# Side-chain changes in a minibinder against ribonuclease P protein component 3

This site on ribonuclease P protein component 3 from Methanococcoides burtonii mixes exposed hydrophobic side chains with charged ones, chiefly arginines. A binder has to cover the oily patches without burying polar groups that lack a partner. All structures and binding effects described here come from a computer model's assessment of predicted complexes, and none is measured.

Target sequence: MAERSFYDLSIHYVPDGKNTAEELISMAKHLGFAGIGLSNHSTAEGPLKSDGTEGFDIFRTVELVASNPSKLHGLVGKYRNKVDVLAVHGGDEGINRAAVENSNVDILIHPFTPKGSGLNHVLAKSASENNVAIAFDIDSLIMSRGGRRVHSLSHFRDYLALSRKYDVPMLLTSNALSIFGLRAPREIIALAALFGMEKDEAIMALSETPLKIVQKKRHDKNYVCEGVEIFEPSPSVLGDE

Starting 72-residue minibinder: MSKITKEKVQELIDKYSLEELIDILLNKPLSEKETLLVTFAIAYLKMEFESEEEEENYYKRFEYKMELENKE

Backbone model:
Amino acid sequence: MAERSFYDLSIHYVPDGKNTAEELISMAKHLGFAGIGLSNHSTAEGPLKSDGTEGFDIFRTVELVASNPSKLHGLVGKYRNKVDVLAVHGGDEGINRAAVENSNVDILIHPFTPKGSGLNHVLAKSASENNVAIAFDIDSLIMSRGGRRVHSLSHFRDYLALSRKYDVPMLLTSNALSIFGLRAPREIIALAALFGMEKDEAIMALSETPLKIVQKKRHDKNYVCEGVEIFEPSPSVLGDE
Amino acid sequence: MSKITKEKVQELIDKYSLEELIDILLNKPLSEKETLLVTFAIAYLKMEFESEEEEENYYKRFEYKMELENKE
């Protein structure tokens, strides 16, 4: 574990969160992360990296909130090529389904609804097929209160069972709104045991799984401008044939 | 509780078992800072440090985070 690289792909900075990107980067480096994803509704464009980030990866994350599936599809289309990590804030059955059925979505966060967990075997199978990770966000455990925290634990246990059964990618993230919500990698891994995640699963959910998300190749981003992609075929295109 | 400190985390660990801390987390009306403190204690108790160096690095990171908290 000492040589494993850990990533927290969903951390909110001003104005969506309480801290500047610089404050969060500094804290994440100190906590031992190899990289983080920074989210801000006001902008999904422009570089976040600076000369002071050598050996530390900064990804642009967006967490999309939509009132219905049609609006969600529009937002995914708008932001897919502007961000490294595209997350959908769930909480409605229609939104949850639209998210896991869209391969341009990387992460579904907060799928639970007033009626229940918000996921079932059909949606879990779709998430697996479309490589959409289910997030286990630490903010729901730390910053929720009373009964909401108990419900979050119960829902996470349901997601874990579904993820194990259908091989859904599992993601751990703080989903923090401030430095208060950021935790060292080993803390997040330890807290994951509260909902029954095994240590090896938690390590992967904070290392290999986020790394796979940021390393996805997106065909359309550079297709017209670079001849290299024309001469280097995508494995996913060949897999359908 | 006005500030989160290493001493306060240690007091919880000395006073409560893991199961008691989980009960406090789930069943007590905790403030935001109290929730952070309790979850630090729970995480510490569940960590299986492989060396004294790893444990020391954890405390250094904890103290640095709390220093930033106190400046705000």

Each round modifies the best design so far and is compared with it. Changed residues always belong to the binder, and the residues they contact belong to the target.

1. Leu36 to Ile and Lys65 to Leu alter two residues that rest on the target's Phe180. Lys65 also touches Met27 and Ile179 and hydrogen-bonds to the backbone of Ile179 and Leu182. The variant is predicted to bind more weakly and is dropped. Both new residues find hydrophobic partners, but their loss of Phe180 and the backbone bonds probably outweighs this.

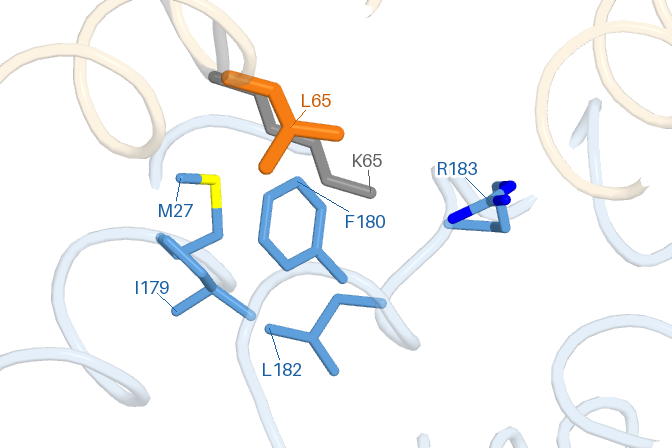
Lys65 to Leu near the target's Met27, Phe180 and Leu182, with the old side chain gray, the new one orange and target residues blue. Here and below, any dashes link polar atoms that lie close in one sampled model; a bond that most other predictions lack is treated as absent in the text.

2. Leu25 to Tyr is paired with Glu50 to Asp. Leu25 lies against Arg149 and bonds to it through its own backbone, while Glu50 grazes Arg186. The pair is predicted to be advantageous and is kept. Tyr25 adds a hydrogen bond to the Leu141 backbone, which may help, although Asp50, with no stable contact, could also contribute.

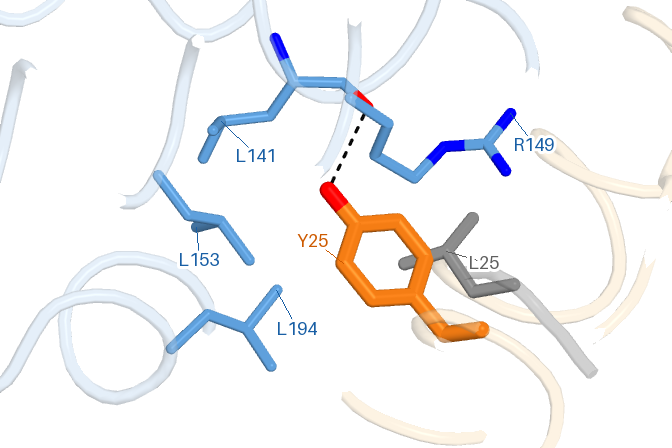
Leu25 to Tyr beside the target's Leu141 and Arg149.

3. Tyr25 to Met, Thr35 to Gln and Phe40 to Trp come together. Tyr25 and Thr35 both bond to Arg149, and Phe40 covers Arg183 and Glu187. The modelled interaction gets weaker, and the set is discarded. Met25 loses the Leu141 bond, but Gln35 supplies one and Trp40 bonds to Glu187, so the contacts offer no clear explanation.

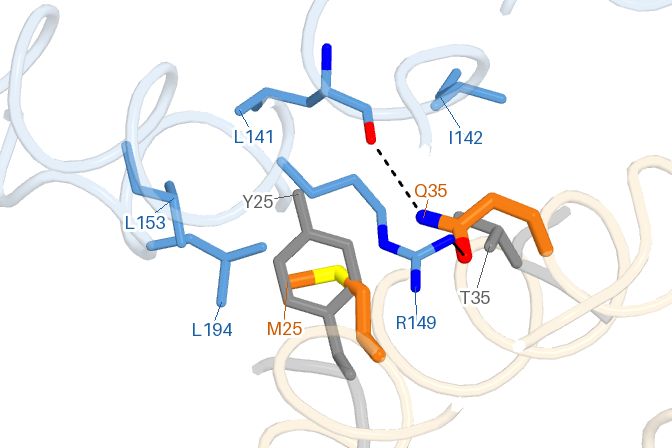
Tyr25 to Met and Thr35 to Gln near the target's Leu141, Ile142 and Arg149.

4. Tyr64 to Gln replaces a ring lying on Met27 and His30, and Glu69 to Met replaces an acid against Phe180. The design is predicted to bind much more tightly, and both changes carry forward. Gln64 hydrogen-bonds to His30, while Met69 spans Ile179 and Phe180. Methionine plausibly suits that oily patch better than a carboxylate, though its effect is not isolated.

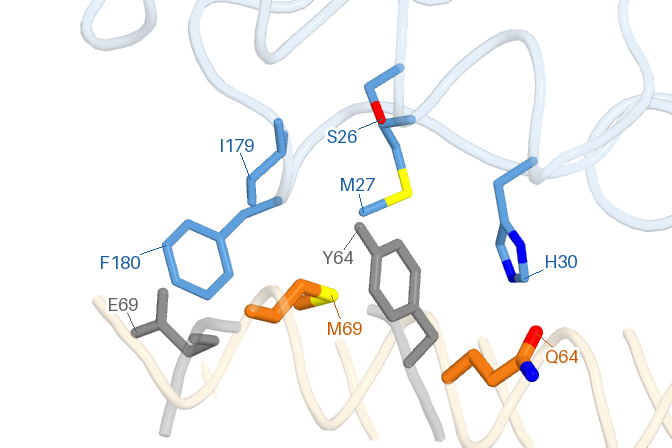
Tyr64 to Gln and Glu69 to Met with the target's His30, Ile179 and Phe180.

5. Lys28 to Ser alters a residue that brushes Arg149, and Arg61 to Tyr one that touches and bonds to His30. The pair is predicted to be tolerated, with little effect, and is not adopted. The Ser28 backbone bonds to Arg149, and Tyr61 keeps the His30 bond while reaching Met27 and Leu31. Losses at the binder's Thr35 and Leu36 may cancel these gains.

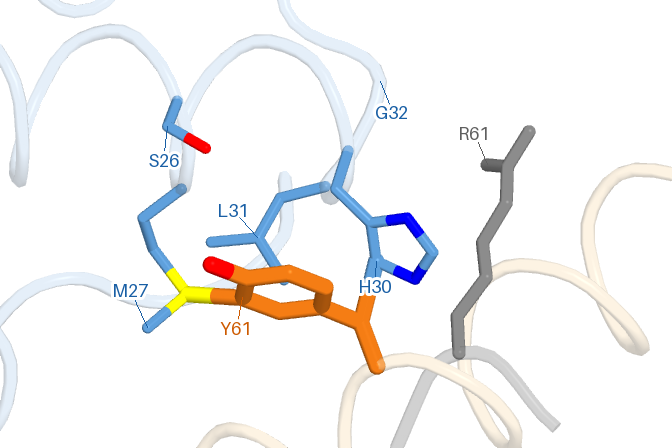
Arg61 to Tyr beside the target's Met27, His30 and Leu31.

6. Tyr25 to Leu and Gln64 to Tyr restore starting residues, alongside Met47 to Ile. Tyr25 bonds to Leu141, Gln64 bonds to His30, and Met47 touches Arg186 and Glu187. The combination is predicted to boost binding and becomes the best design so far. Ile47 meets Arg186 and Ala190, and Tyr64 regains Met27, suggesting that nonpolar packing can repay the lost hydrogen bonds.

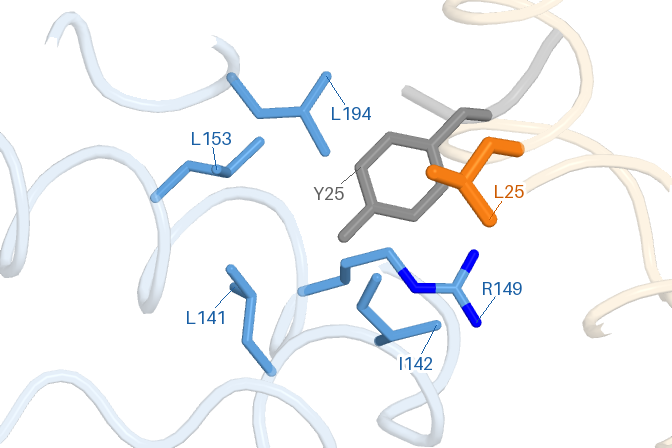
Tyr25 to Leu near the target's Leu141 and Arg149.

7. Ala43 to Ile enlarges a residue facing Glu187 and Leu191, while Tyr64 to Thr shrinks one on Met27 and His30. The changes are predicted to be severely damaging and are rejected. The binder cannot be placed reliably, so its new contacts are unknown. Crowding at position 43 is one possible cause.

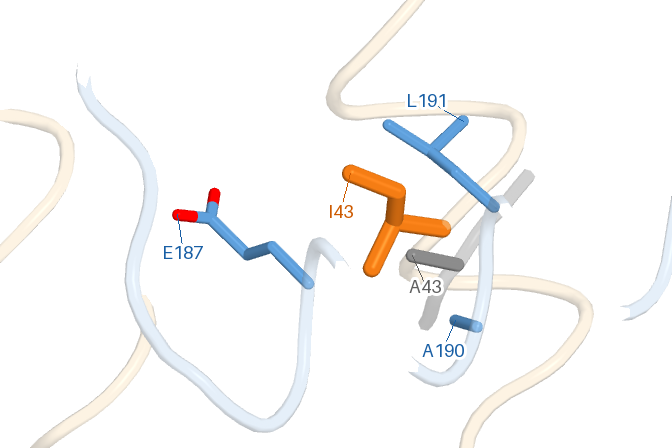
Ala43 to Ile with the target's Glu187, Ala190 and Leu191.

8. Ser31 to Tyr and Glu48 to Leu affect loop residues in marginal contact with Arg145 and Arg186, respectively. The modelled interaction gets much weaker, and neither is kept. Tyr31 stays peripheral, and the Leu48 backbone bonds to Arg186. These local contacts do not explain the drop, though the binder's Lys65 and Glu72 both lose Phe180.

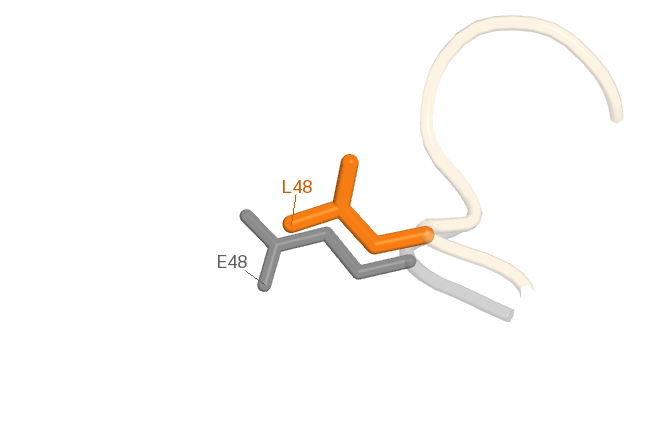
Glu48 to Leu, with no target residue near enough to draw.

9. Ile22 to Phe, at a contact with Leu194, accompanies Lys65 to Ile, where the lysine touches Met27 and Phe180 and bonds to the Leu182 backbone. The pair is predicted to diminish binding sharply and is dropped. Phe22 still meets Leu194, but Ile65 retains only Met27. As in round 1, lysine's reach and amino group seem worth its proximity to the target's positive Arg183.

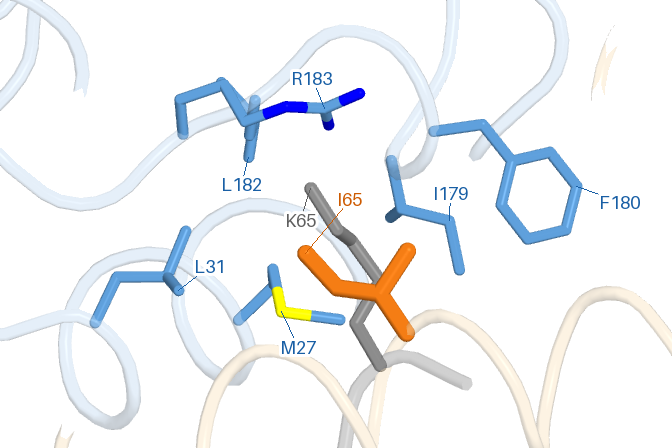
Lys65 to Ile among the target's Met27, Phe180, Leu182 and Arg183.

10. Leu25 to Ile changes a residue whose backbone bonds to Arg149, and Tyr58 to Arg replaces a ring resting on Glu187. The variant is predicted to bind far more weakly and is set aside. Ile25 keeps its bond and Arg58 forms a salt bridge with Glu187. That bridge may not compensate for packing lost elsewhere on the target's Met143 and Leu191.

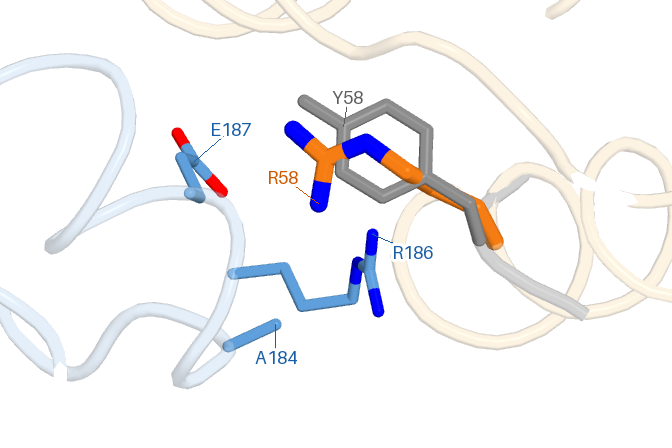
Tyr58 to Arg beside the target's Arg186 and Glu187.

11. This round combines Ile22 to Tyr, Thr39 to Val and Arg61 to Met. Ile22 touches Leu194, Thr39 sits on Ile142 and Leu191 while bonding to Arg183, and Arg61 bonds to the His30 backbone. The set is predicted to be damaging and is not retained. Tyr22 gains a bond to the Ala190 backbone, but Val39 and Met61 each lose a hydrogen bond, probably the greater cost.

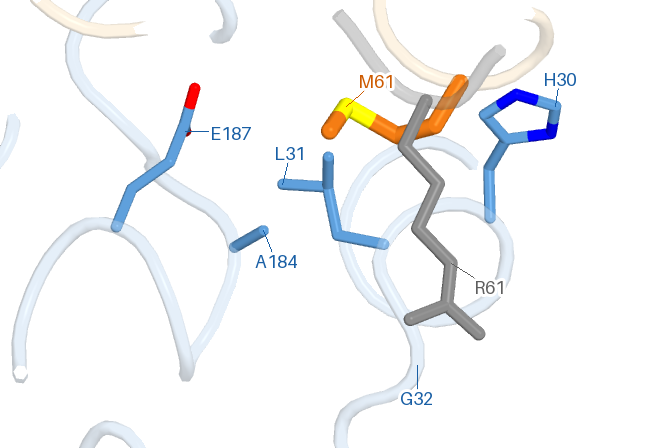
Arg61 to Met near the target's His30 and Leu31.

12. Thr39 to Leu, Phe40 to Lys and Leu68 to Val alter residues that respectively bond to Arg183, skim Glu187 and rest on Phe180. The modelled interaction gets far weaker, so the best design so far stands. Leu39 touches only Leu191, and Val68 shifts to Met27. Lys40 pairs with Glu187 but lies near Arg183, where repulsion may compound those losses.

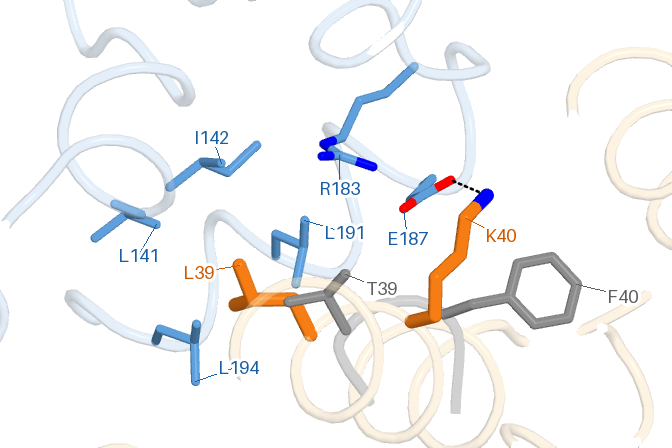
Thr39 to Leu and Phe40 to Lys with the target's Arg183, Glu187 and Leu191.

13. Tyr58 to Lys and Leu68 to Trp replace residues lying against Glu187 and Phe180, respectively. They are predicted to diminish binding greatly and are discarded. Lys58 finds no lasting partner, and Trp68 settles on Glu23, Met27 and Ile179. Giving up both original contacts is a plausible cause.

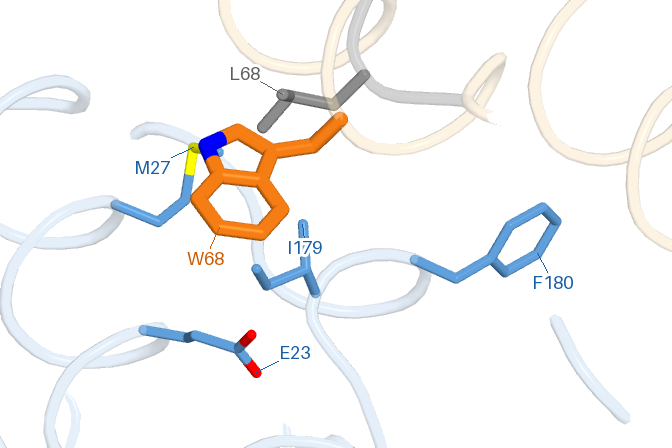
Leu68 to Trp near the target's Glu23, Met27, Ile179 and Phe180.

14. Phe40 to Lys, at the edge of Glu187, now accompanies Met69 to Tyr, on Phe180. The design is predicted to bind much more weakly and is rejected. Lys40 again forms its salt bridge and Tyr69 keeps Phe180, so the cause is unclear, although the binder's Tyr58 loses its contact with Glu187.

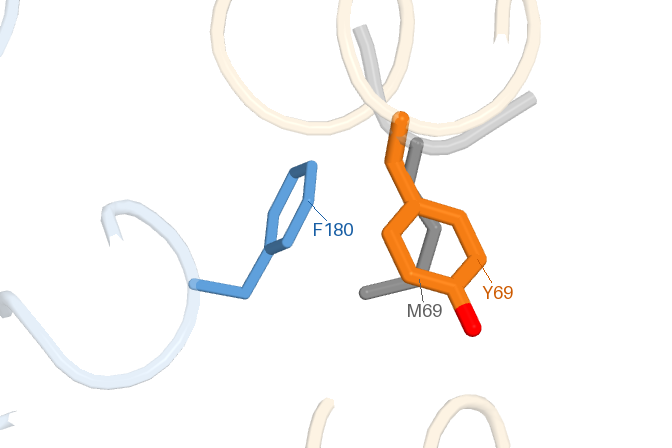
Met69 to Tyr beside the target's Phe180.

15. Pro29 to Asp changes a loop residue with no consistent partner, and Tyr64 to Thr removes the ring on Met27 and His30. The modelled interaction gets weaker, and neither change carries forward. Asp29 forms a salt bridge with Arg145, while Thr64 only touches His30. Threonine may be too short to provide either tyrosine's packing or glutamine's hydrogen bond.

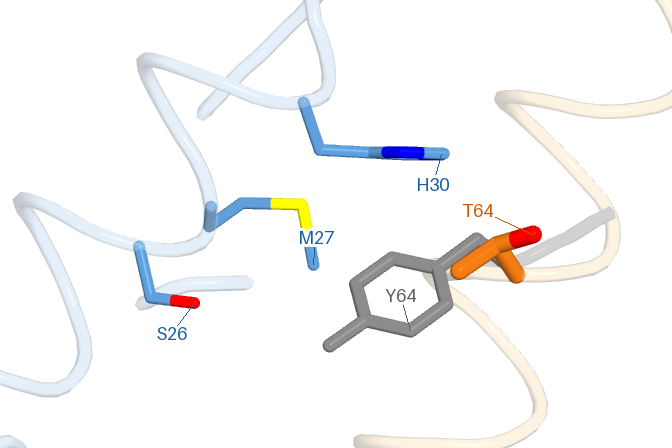
Tyr64 to Thr with the target's Ser26, Met27 and His30.

16. Thr39 to Met, Phe49 to His and Leu68 to Phe replace, in turn, a hydrogen-bond partner of Arg183, a faint contact with Arg186 and a neighbor of Phe180. The trio is predicted to be highly damaging and is dropped. His49 stays marginal, Met39 packs without the bond, and Phe68 leaves Phe180 as tryptophan does. Both recurring losses probably contribute.

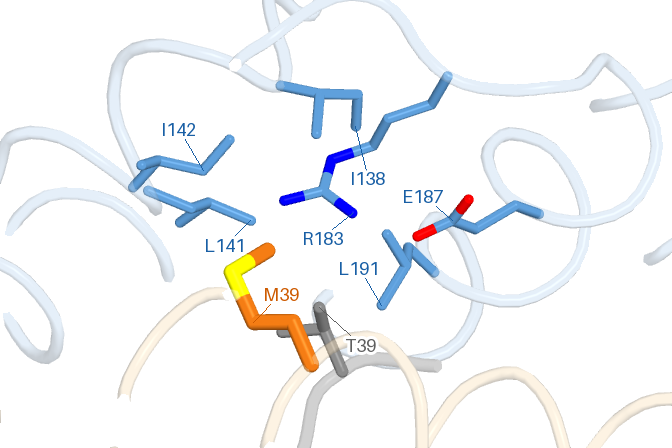
Thr39 to Met among the target's Ile142, Arg183 and Leu191.

17. Glu32 to Trp joins Lys60 to Asn and Arg61 to His. Glu32 touches Met143, Lys60 grazes His30, and Arg61 bonds to the His30 backbone. The variant is predicted to bind slightly more weakly and is not kept. Trp32 moves to Phe180, and His61 lies on Leu31 and Ala184. A new bond from the Asn60 backbone to His30 may partly replace the arginine's.

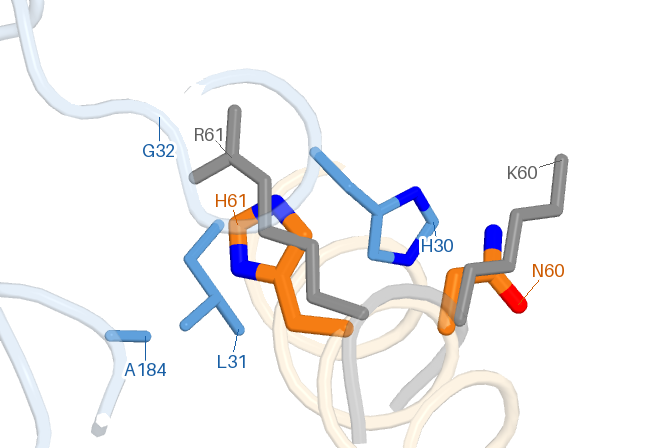
Arg61 to His and Lys60 to Asn near the target's His30, Leu31 and Ala184.

The best design overall comes from round 6: MSKITKEKVQELIDKYSLEELIDILLNKPLSEKETLLVTFAIAYLKIEFDSEEEEENYYKRFEYKMELMNKE

It differs from the start by Met47 to Ile, Glu50 to Asp and Glu69 to Met, none of them tested alone. Its interface is modelled with confidence, and it is predicted to bind much more tightly than the starting design.

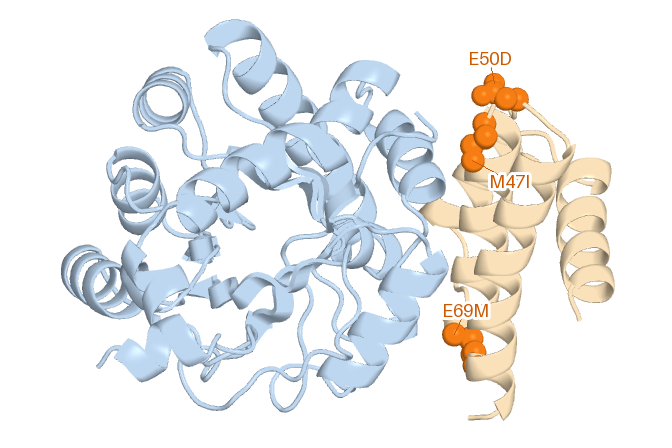
The final complex, with the target pale blue, the binder pale orange and side chains that differ from the start as orange spheres.

The predictions favor flexible or aliphatic side chains on the target's hydrophobic patches: binder Leu68 and Met69 on Phe180, Ile47 on Ala190 and Arg186, and Ile22 on Leu194. They also favor polar groups within this packing, notably binder Thr39 bonding to Arg183 and Lys65 to the Leu182 backbone. Near the target's His30, arginine or tyrosine appears to suit position 61, and tyrosine or glutamine position 64. Against the target's Glu187, the preferred design keeps a small Ala43 and an aromatic Tyr58.

Because every round combines changes, the cautions are inferences. The predictions disfavor nonpolar replacements at binder positions 39 and 65, positive charges at 40 and 58, extra bulk at 43, threonine at 64, and residues at 68 that abandon the target's Phe180. An added salt bridge is not enough by itself to predict tighter binding when established packing is lost.